# Antibody Fv variants against a Nostocales DUF5655 protein

The target is a DUF5655 domain-containing protein from Nostocales.

Target sequence: MAFTLTNSGWYEQELIEEFTTIVNQSFPEVGRLLKYCSVQLVQSFREQSHVHFVPYIVIYCPNHVFLSVRAQISVFRQVVKYIGLAEVICLNASRLLQDPKSRLKQDNPQLWLELQWIIAESANIQ

Starting Fv, numbered sequentially along each chain: VH: QVQLQESGAGLVKPSETLSLTCGVAGGSISGYWWSWIRQPPGKGLEWIGEIDDRGTTNYNPSLKSRVTISVDTSKSQFSLKLSSVTAADTAVYYCAREDEDYYLDQGFDYWGQGTLVTVSS VL: DIQMTQSPSILSASVGDRVTITCRASQSIDFELAWYQQKPGKAPTLVIYDADWLQSGVPSRFSGTESGTEFTLTISSLQPDDFATYYCQQYYEYPYTFGQGTKLEIK

Backbone model:
């Protein structure tokens, strides 16, 4: 574990856990889809449009479940509103790892490794 | 606030090279992709190509043989050269930024004001 | 190359109307589609990205939807500032391509 221990880092992990717990308890079929995925909390910066930081849930999905997970977006939006977050997005992790212009490996190698792992786990299930 | 500004000659003779520069103010050139996009008068938009701060380029195949995009990070500028121009290359030329929020492309969030380049004898 | 086909080419509407503009991709592009608004003599401005994400600063009357290869831009209650030409654009694969545009005019 090589992270900076701050109260904000622990609160962010708690928000991720609250999100996944509510999905698993209230929408168990949807929760089974999330087991293939990596759920993250991301602070979005869009300089031209930002007046402040806005935290989002991002659900990184292997390709084989991506459309099924994205089809549940209304469920995810309901849960994020309940816990006080602004928005949630579903992203195709398989496509992201194949994108030659992505800076993911350089900018966030820990997430890059996690996405490699969930893709490898999905291949083993097939 | 990030601001993009195209500059260069507005009139270019046929068979010569169109040359434009986009200046980037109020933000970093690093961490983004920078595109050139053109629009013939009264017509739609055509993506020309892009470059990142490391000099990696991707070009529209329809223009690839004539296009060179370059970047000068020390001047916060990137440039377009389009060789062997004809009247068909008359257009408003825009520079634009693409953000990779969440490590995926997010469309073009900042555009320059555009500059008309006329190809005429 | 992925062809983006917009419909209609011209849409006449009145202030307060609900309007919908459609963009169809020639193949799957997942959700990697943007909508732009362009007024005469001005650069395009980003309205929607990732098919249904509203760009910051854009009024909430704008929304996007996706169903297969068909994408829509909806304005729930048209305002005078909304009369413009709208373009869709895919960024799923190179070359990036735009729809031919939809001109939204006052009736």
């Amino acid at each position: 574990m090589a992270f900076t221990l701050t109260n904000s880092g622990w609160y962010e992990q708690e928000l991720i856990e609250e999100f996944t717990t509510i999905v698993n308890q209230s929408f168990p079929e949807v929760g089974r889809l999330l087991k293939y995925c990596s759920v993250q909390l991301v602070q979005s910066f869009r300089e031209q449009s930002h007046v402040h930081f806005v935290p989002y849930i991002v659900i990184y999905c292997p390709n084989h479940v991506f459309l099924s997970v994205r089809a549940q977006i209304s469920v995810f939006r309901q849960v994020v509103k309940y816990i006080g977050l602004a928005e949630v997005i579903c992203l195709n992790a398989s496509r992201l790892l194949q994108d030659p212009k992505s800076r993911l490996k350089q900018d966030n190698p820990q997430l890059w490794l996690e996405l490699q792992w969930i893709i490898a786990e999905s291949a083993n299930i097939q | 606030q990030v601001q993009l500004q195209e500059s260069g000659a507005g009139l270019v003779k046929p068979s010569e090279t169109l040359s434009l520069t986009c200046g980037v103010a109020g933000g970093s050139i690093s961490g983004y992709w920078w595109s050139w996009i053109r629009q013939p008068p009264g017509k739609g938009l055509e993506w020309i190509g892009e470059i990142d701060d490391r000099g990696t380029t991707n070009y529209n195949p329809s223009l690839k043989s004539r296009v060179t995009i370059s970047v000068d990070t020390s001047k916060s500028q990137f440039s377009l050269k389009l060789s062997s121009v004809t009247a068909a290359d008359t257009a408003v030329y825009y520079c634009a930024r693409e953000d990779e929020d969440y490590y995926l492309d997010q469309g073009f969030d900042y555009w320059g004001q555009g500059t008309l380049v006329t190809v005429s004898s | 190359d992925i062809q983006m086909t917009q419909s209609p080419s011209i849409l006449s509407a009145s202030v307060g109307d609900r309007v919908t503009i459609t963009c169809r991709a020639s193949q799957s592009i997942d959700f990697e589609l943007a909508w732009y608004q362009q007024k005469p003599g001005k650069a395009p401005t980003l309205v929607i990205y990732d098919a249904d994400w509203l760009q910051s600063g854009v009024p909430s009357r704008f929304s996007g939807t996706e169903s297969g290869t068909e994408f829509t831009l909806t304005i729930s209650s048209l305002q005078p500032d909304d009369f413009a030409t709208y373009y869709c654009q895919q960024y799923y694969e190179y070359p990036y391509t735009f729809g031919q545009g939809t001109k939204l005019e006052i009736k």

All structures and binding effects here are computed, so they are plausible estimates rather than measurements.

## Variant 1

Light Tyr94→Lys, in CDR-L3, is a large predicted loss for binding. The tyrosine only grazes target Lys101, yet with lysine the Fv cannot be placed reliably. So slight a contact does not explain the loss. The starting design remains the current lead.

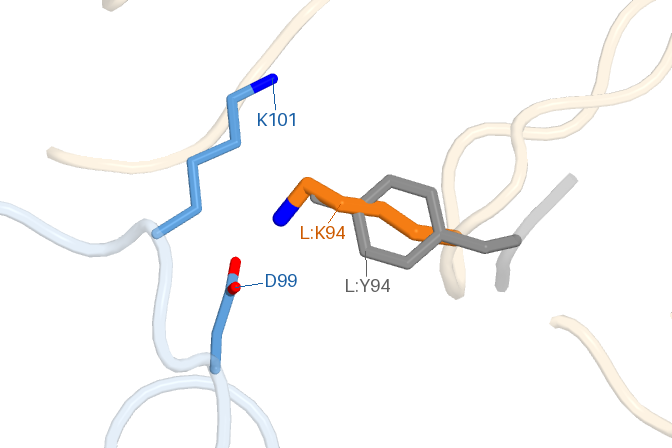
Light Tyr94→Lys near target Asp99 and Lys101, with the old side chain gray, the new one orange and target residues blue. Dashes in these pictures mark polar contacts in a single prediction; the text follows the consensus of the predictions, so the two can differ.

## Variant 2

Were the binder to take on light Ser56→Met, the expected result would be essentially no change in binding. This CDR-L2 serine has no stable partner, while methionine rests against target Glu47 and His50. The added contact appears to be worth little, and the mutation is not kept.

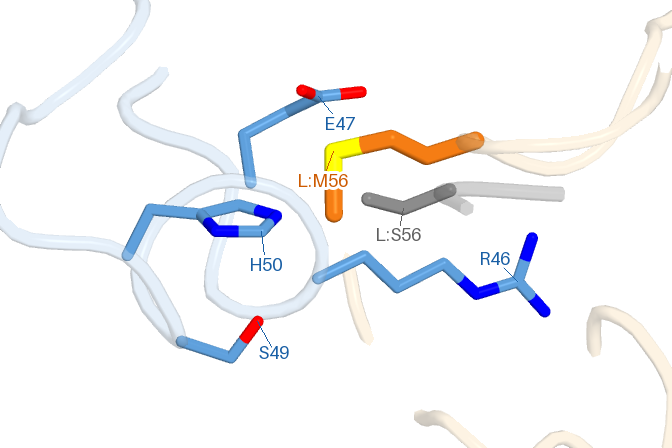
Light Ser56→Met with target Arg46, Glu47, Ser49 and His50.

## Variant 3

Prediction places heavy Glu50→Gln + heavy Tyr102→Glu + heavy Tyr110→Gln + light Phe31→Met far below the current lead. No dependable complex emerges. In the lead, heavy Glu50 (CDR-H2) pairs with target Lys101, and light Phe31 (CDR-L1) lies against target Phe66 and Arg70. In CDR-H3, heavy Tyr110 skims target Gln48, and heavy Tyr102 covers target Val42, Tyr56, Val58 and Leu91. A charge on that largely nonpolar patch is probably costly, but no mutation is isolated.

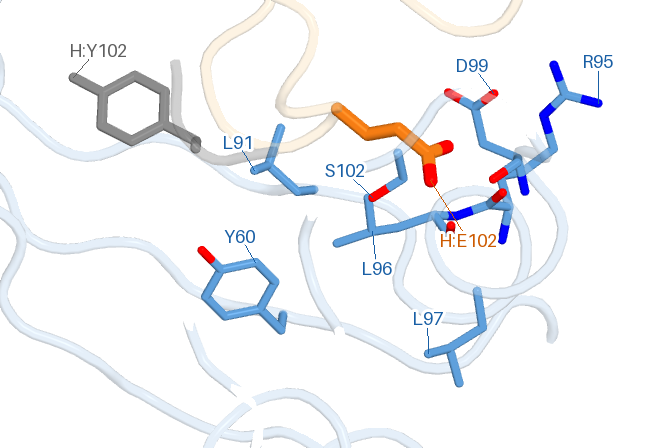
Heavy Tyr102→Glu, laid onto the earlier pose, near target Tyr60, Leu91 and Leu96.

## Variant 4

Against the current lead, light Trp53→Arg is predicted to make a better binder. The CDR-L2 tryptophan lies against target strand residues Glu87 and Ile89. Arginine keeps the Ile89 contact and hydrogen-bonds to target Tyr56. Its long stem and charged tip plausibly suit this mix of nonpolar and polar groups. This variant becomes the current lead.

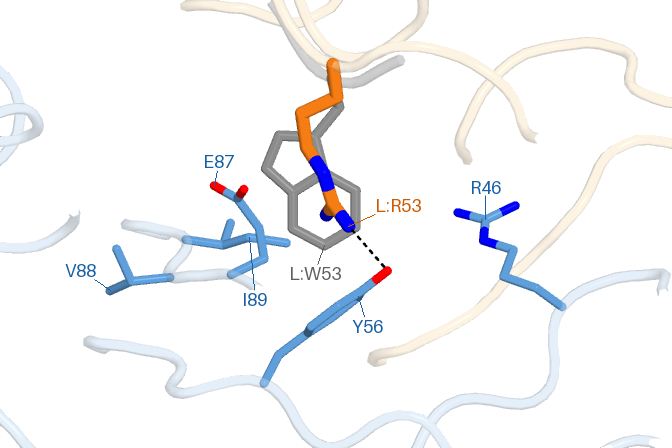
Light Trp53→Arg with target Tyr56, Glu87 and Ile89.

## Variant 5

Heavy Glu50→Tyr is a computed loss for binding. The salt bridge to target Lys101 disappears, and tyrosine finds no lasting partner. The Fv shifts, and although heavy Glu100 now pairs with target Arg103, heavy Tyr102 leaves target Tyr56 and heavy Leu104 leaves target Leu91. The new contacts apparently fail to compensate, and the lead stands.

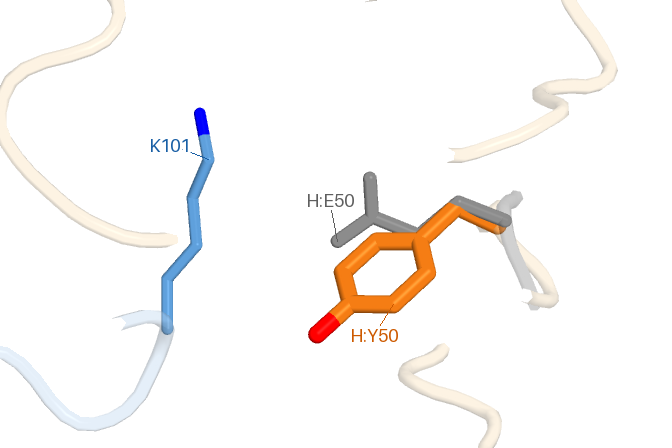
Heavy Glu50→Tyr beside target Lys101.

## Variant 6

With light Asp30→Ile, the binder would be expected to bind less well. In the current lead, this CDR-L1 aspartate touches target Phe66 and forms a salt bridge with target Arg95. Isoleucine only brushes target Phe66 and Leu67, so it seems to give up a charge pair for little packing. Aspartate stays.

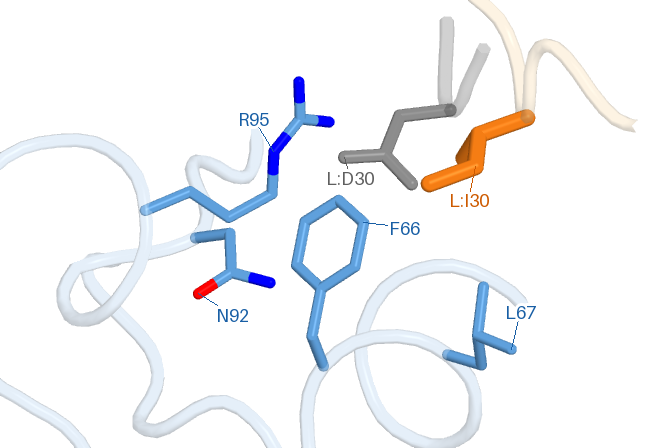
Light Asp30→Ile with target Phe66, Leu67 and Arg95.

## Variant 7

Modelling puts heavy Asp52→Ser + heavy Arg97→Ser + light Asp52→Gly + light Tyr94→Asp far below the current lead. The binding mode becomes uncertain. Heavy Arg97 and light Tyr94 have little direct contact in the lead, but heavy Asp52 (CDR-H2) pairs with target Arg103, and light Asp52 (CDR-L2) with target helix residues Arg70 and Arg77. Removing these acids is a likely cause, though the effects cannot be separated.

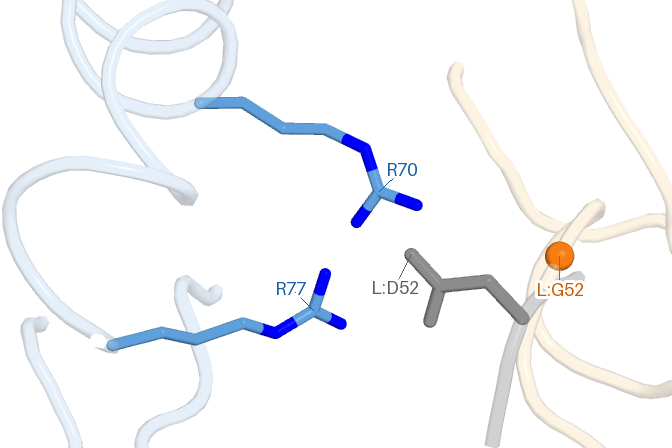
Light Asp52→Gly with target Arg70 and Arg77.

## Variant 8

Relative to the current lead, heavy Glu98→Ala + heavy Asp99→Trp + light Arg53→Leu + light Gln55→Lys is predicted to leave a poorer binder. CDR-H3 loses salt bridges to target Lys101 and Arg46, while the tryptophan settles on target Ser44 and Phe45. In CDR-L2, leucine keeps target Ile89 but cannot hydrogen-bond to target Tyr56, and lysine finds no partner. Packing seems a poor exchange for these polar links, and the set is dropped.

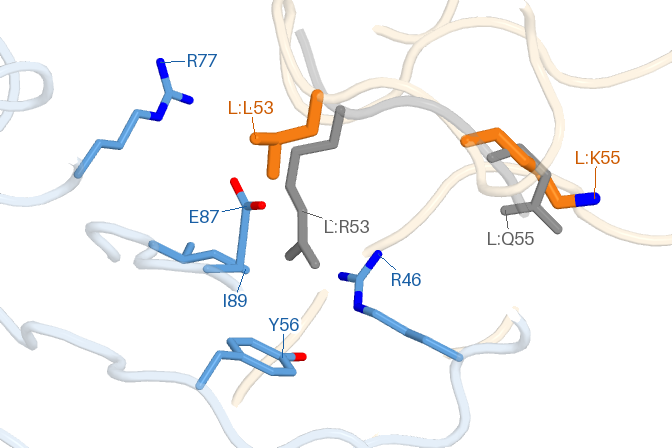
Light Arg53→Leu + light Gln55→Lys with target Arg46, Tyr56 and Ile89.

## Variant 9

Heavy Glu50→Gln alone is a large modelled loss for binding. Glutamine has nearly the shape of glutamate but no charge, and it fails to hold target Lys101. The Fv moves, also separating heavy Asp53 from target Arg103 and heavy Tyr102 from target Tyr56. Together with variant 5, this suggests that the negative charge itself matters.

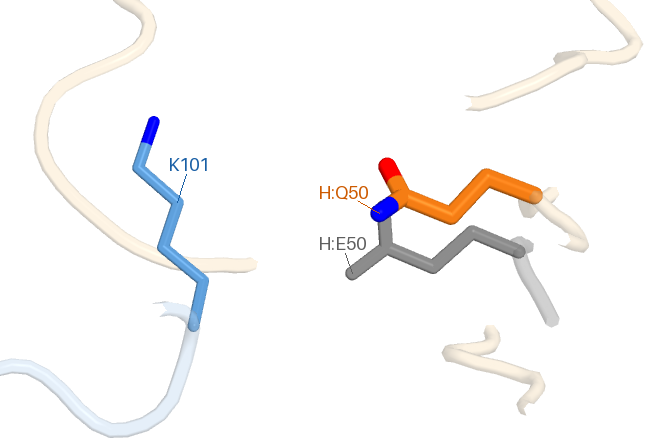
Heavy Glu50→Gln beside target Lys101.

## Variant 10

Adopting heavy Tyr103→Phe + heavy Leu104→Val + light Ala51→Val + light Tyr96→Ala would leave predicted binding about the same. The CDR-H3 mutations loosen contact with target Leu91, Leu96, Leu104 and Asn108, and light Ala96 (CDR-L3) cannot hydrogen-bond to target Lys101. Light position 51 still just grazes target Arg70. In the shifted pose, light Phe31 reaches target Leu67 and light Asp50 bonds to target Arg70, perhaps offsetting the losses. The set is not kept.

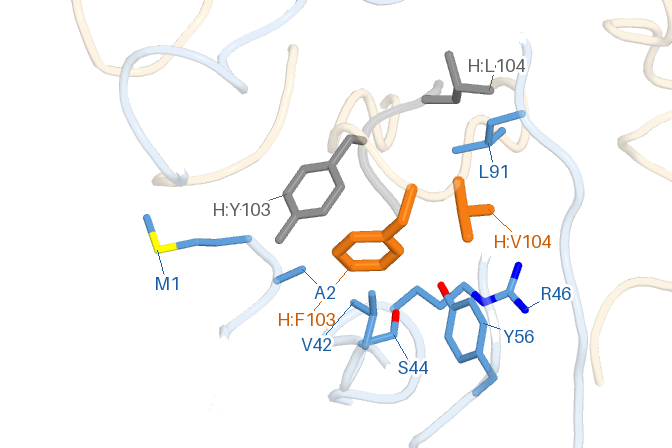
Heavy Tyr103→Phe + heavy Leu104→Val, with the old binder laid onto the new pose, near target Val42, Tyr56 and Leu91.

## Variant 11

Heavy Arg54→Trp + heavy Asp101→Leu + heavy Tyr103→Gln + light Asp50→Phe ranks far below the current lead in predicted binding. The complex cannot be modelled reliably. In the lead, heavy Arg54 (CDR-H2) sits near the like-charged target Arg103, heavy Asp101 (CDR-H3) hydrogen-bonds to target Ser44, heavy Tyr103 meets target Leu104 and Asn108, and light Asp50 skims target Arg70. These contacts do not single out a cause.

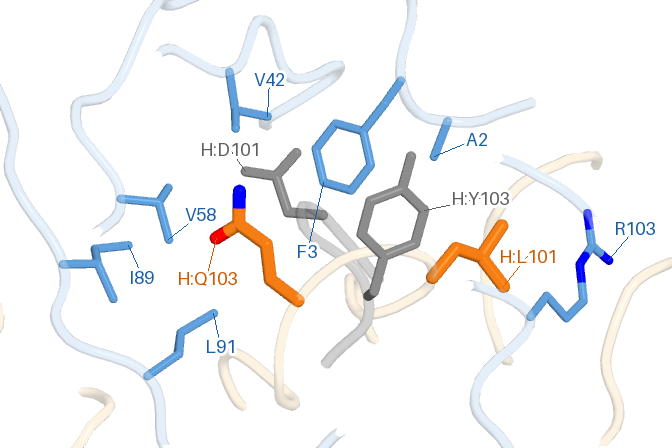
Heavy Tyr103→Gln + heavy Asp101→Leu with target Val42, Val58, Leu91 and Arg103.

## Variant 12

Against the current lead, heavy Asp105→Pro is predicted to leave binding about unchanged. This CDR-H3 position gives up its salt bridge to target Lys101, while heavy Arg54 gains contact with target Arg103. The bridge appears dispensable, perhaps because heavy Glu50 and Glu98 also pair with that lysine. Proline is not carried forward.

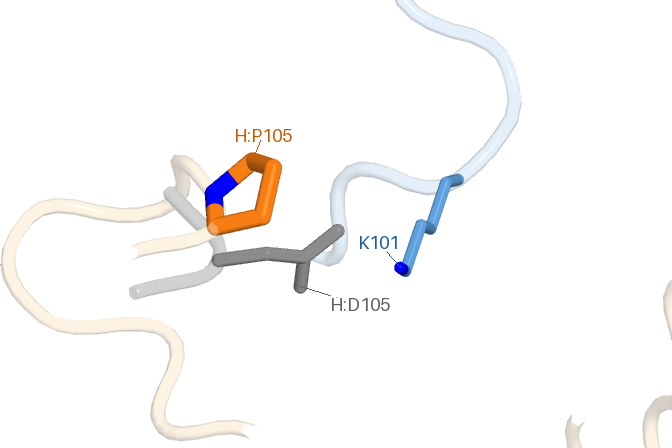
Heavy Asp105→Pro beside target Lys101.

## Variant 13

Heavy Trp33→Tyr + heavy Asp99→Gly + heavy Tyr103→Ile + light Tyr92→Asp is a predicted loss for binding. As the pose shifts, heavy Tyr33 (CDR-H1) bonds to the backbone of target Lys101, and heavy Ile103 meets target Val42 and Tyr56. Light Asp92 (CDR-L3) trades packing and a backbone hydrogen bond for a salt bridge with target Arg95. Glycine forfeits the bridge to target Arg46 and may loosen CDR-H3, but individual effects are unresolved. The lead stands.

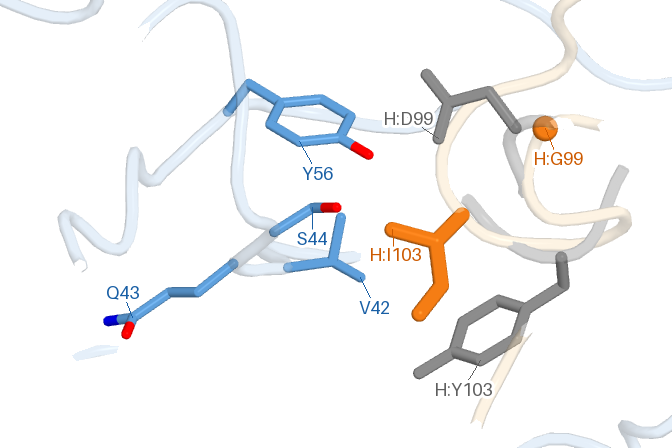
Heavy Tyr103→Ile + heavy Asp99→Gly, with the old binder laid onto the new pose, near target Val42, Ser44 and Tyr56.

## Variant 14

Were the binder to take on heavy Tyr103→Ile alone, predicted binding would improve. Where tyrosine touches target Leu104 and Asn108, isoleucine lies against target Arg46 and makes a backbone hydrogen bond to target Tyr56. The pose shifts, and heavy Glu100 pairs with target Arg103 while nearing the like-charged target Asp107. The compact, branched side chain may let CDR-H3 seat better, so the loss in variant 13 probably involves its other mutations. This variant becomes the current lead.

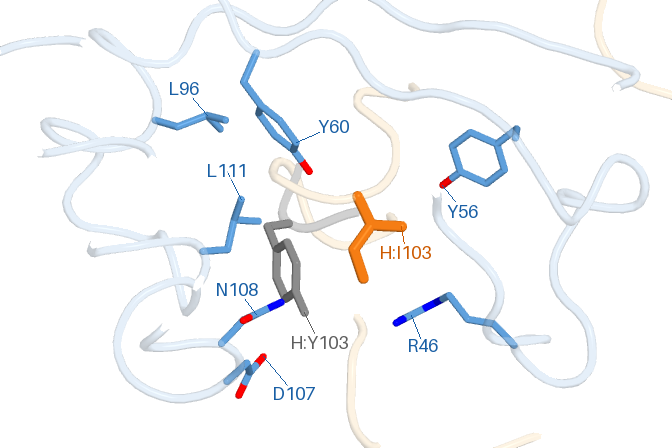
Heavy Tyr103→Ile with target Arg46, Tyr56 and Asn108.

## Variant 15

Prediction places heavy Asn58→Glu + heavy Glu100→Tyr + heavy Asp105→Val + light Tyr94→Arg above the current lead. In CDR-H3, heavy Tyr100 gives up the bridge to target Arg103 but removes the like-charge pairing with target Asp107. It rests on target Asp99 and Lys101, hydrogen-bonding to the former. Heavy Val105 gives target Leu91 a nonpolar partner, while heavy Glu58 (CDR-H2) has no stable contact.

Light Arg94 lies against target Lys101 despite their like charges, so repulsion alone is unlikely to explain variant 1. All four mutations carry forward, and none can be credited individually.

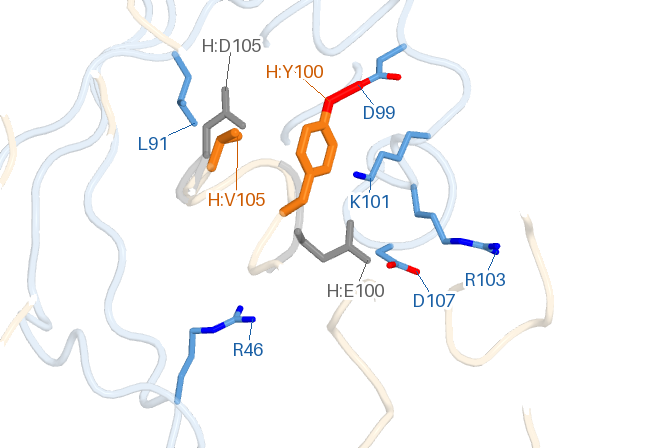
Heavy Glu100→Tyr + heavy Asp105→Val with target Leu91, Asp99, Lys101 and Asp107.

## Variant 16

Against the current lead, heavy Tyr102→Phe + light Asp52→Glu + light Ser56→Ile + light Tyr96→His is predicted to give a much poorer binder. Heavy Phe102 keeps target Leu96 and Leu104 but loses target Asn108, Leu111 and the backbone bond to target Tyr60. Light Glu52 retains its salt bridges, light Ile56 meets target Gln48, and light His96 releases target Lys101. The shifted heavy chain also loses bonds to target Arg46 and Tyr56. Mostly conservative mutations thus appear able, in combination, to unseat CDR-H3. None is kept.

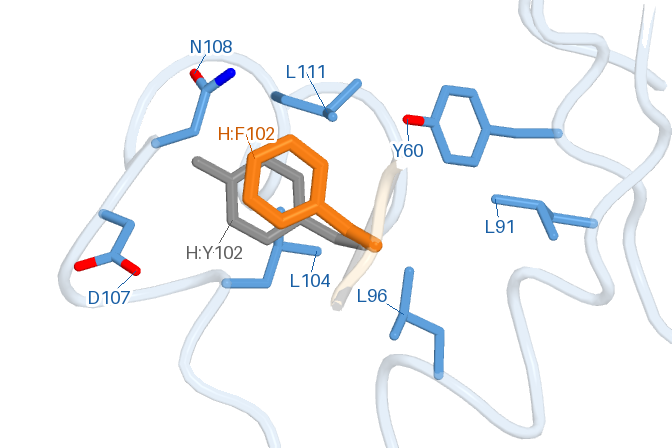
Heavy Tyr102→Phe with target Tyr60, Leu96, Leu104, Asn108 and Leu111.

## Final design

Variant 15 is the best overall, with a confidently modelled interface and far better predicted binding than the start. It carries heavy Asn58→Glu + Glu100→Tyr + Tyr103→Ile + Asp105→Val and light Trp53→Arg + Tyr94→Arg.

Final Fv: VH: QVQLQESGAGLVKPSETLSLTCGVAGGSISGYWWSWIRQPPGKGLEWIGEIDDRGTTEYNPSLKSRVTISVDTSKSQFSLKLSSVTAADTAVYYCAREDYDYILVQGFDYWGQGTLVTVSS VL: DIQMTQSPSILSASVGDRVTITCRASQSIDFELAWYQQKPGKAPTLVIYDADRLQSGVPSRFSGTESGTEFTLTISSLQPDDFATYYCQQYYERPYTFGQGTKLEIK

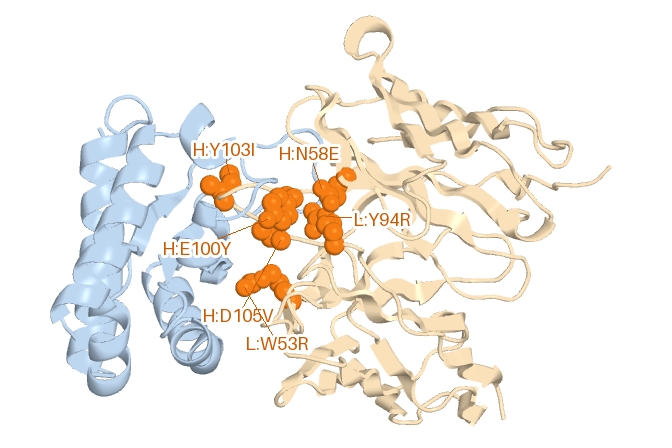
The final complex, with the target pale blue, the binder pale orange and side chains that differ from the start as orange spheres.

## What this target wants

The predictions favor acids facing the target's basic residues. The clearest case is heavy Glu50 at target Lys101, and aspartate also beats isoleucine at light position 30. Heavy Asp52, Glu98 and Asp99 pair with target Arg103, Lys101 and Arg46 respectively, and light Asp52 with target Arg70 and Arg77, though these are tested only in combinations.

On the target's nonpolar surface, the favored CDR-H3 places heavy Tyr102 among the helical leucines, heavy Ile103 on target Val42 and heavy Val105 on target Leu91. Only the isoleucine's benefit is isolated. Aromatic rings also flank the target's long basic side chains, with heavy Trp33 and Tyr100 at Lys101, light Phe31 at Arg70 and light Tyr92 at Arg95. Arginine is preferred to tryptophan at light position 53, where it ends up paired with target Glu87.

The predictions argue against neutralizing heavy Glu50, removing several salt bridges at once, placing lysine at light position 94, or assuming that conservative mutations are safe together. Extra packing from light position 56 shows no predicted benefit.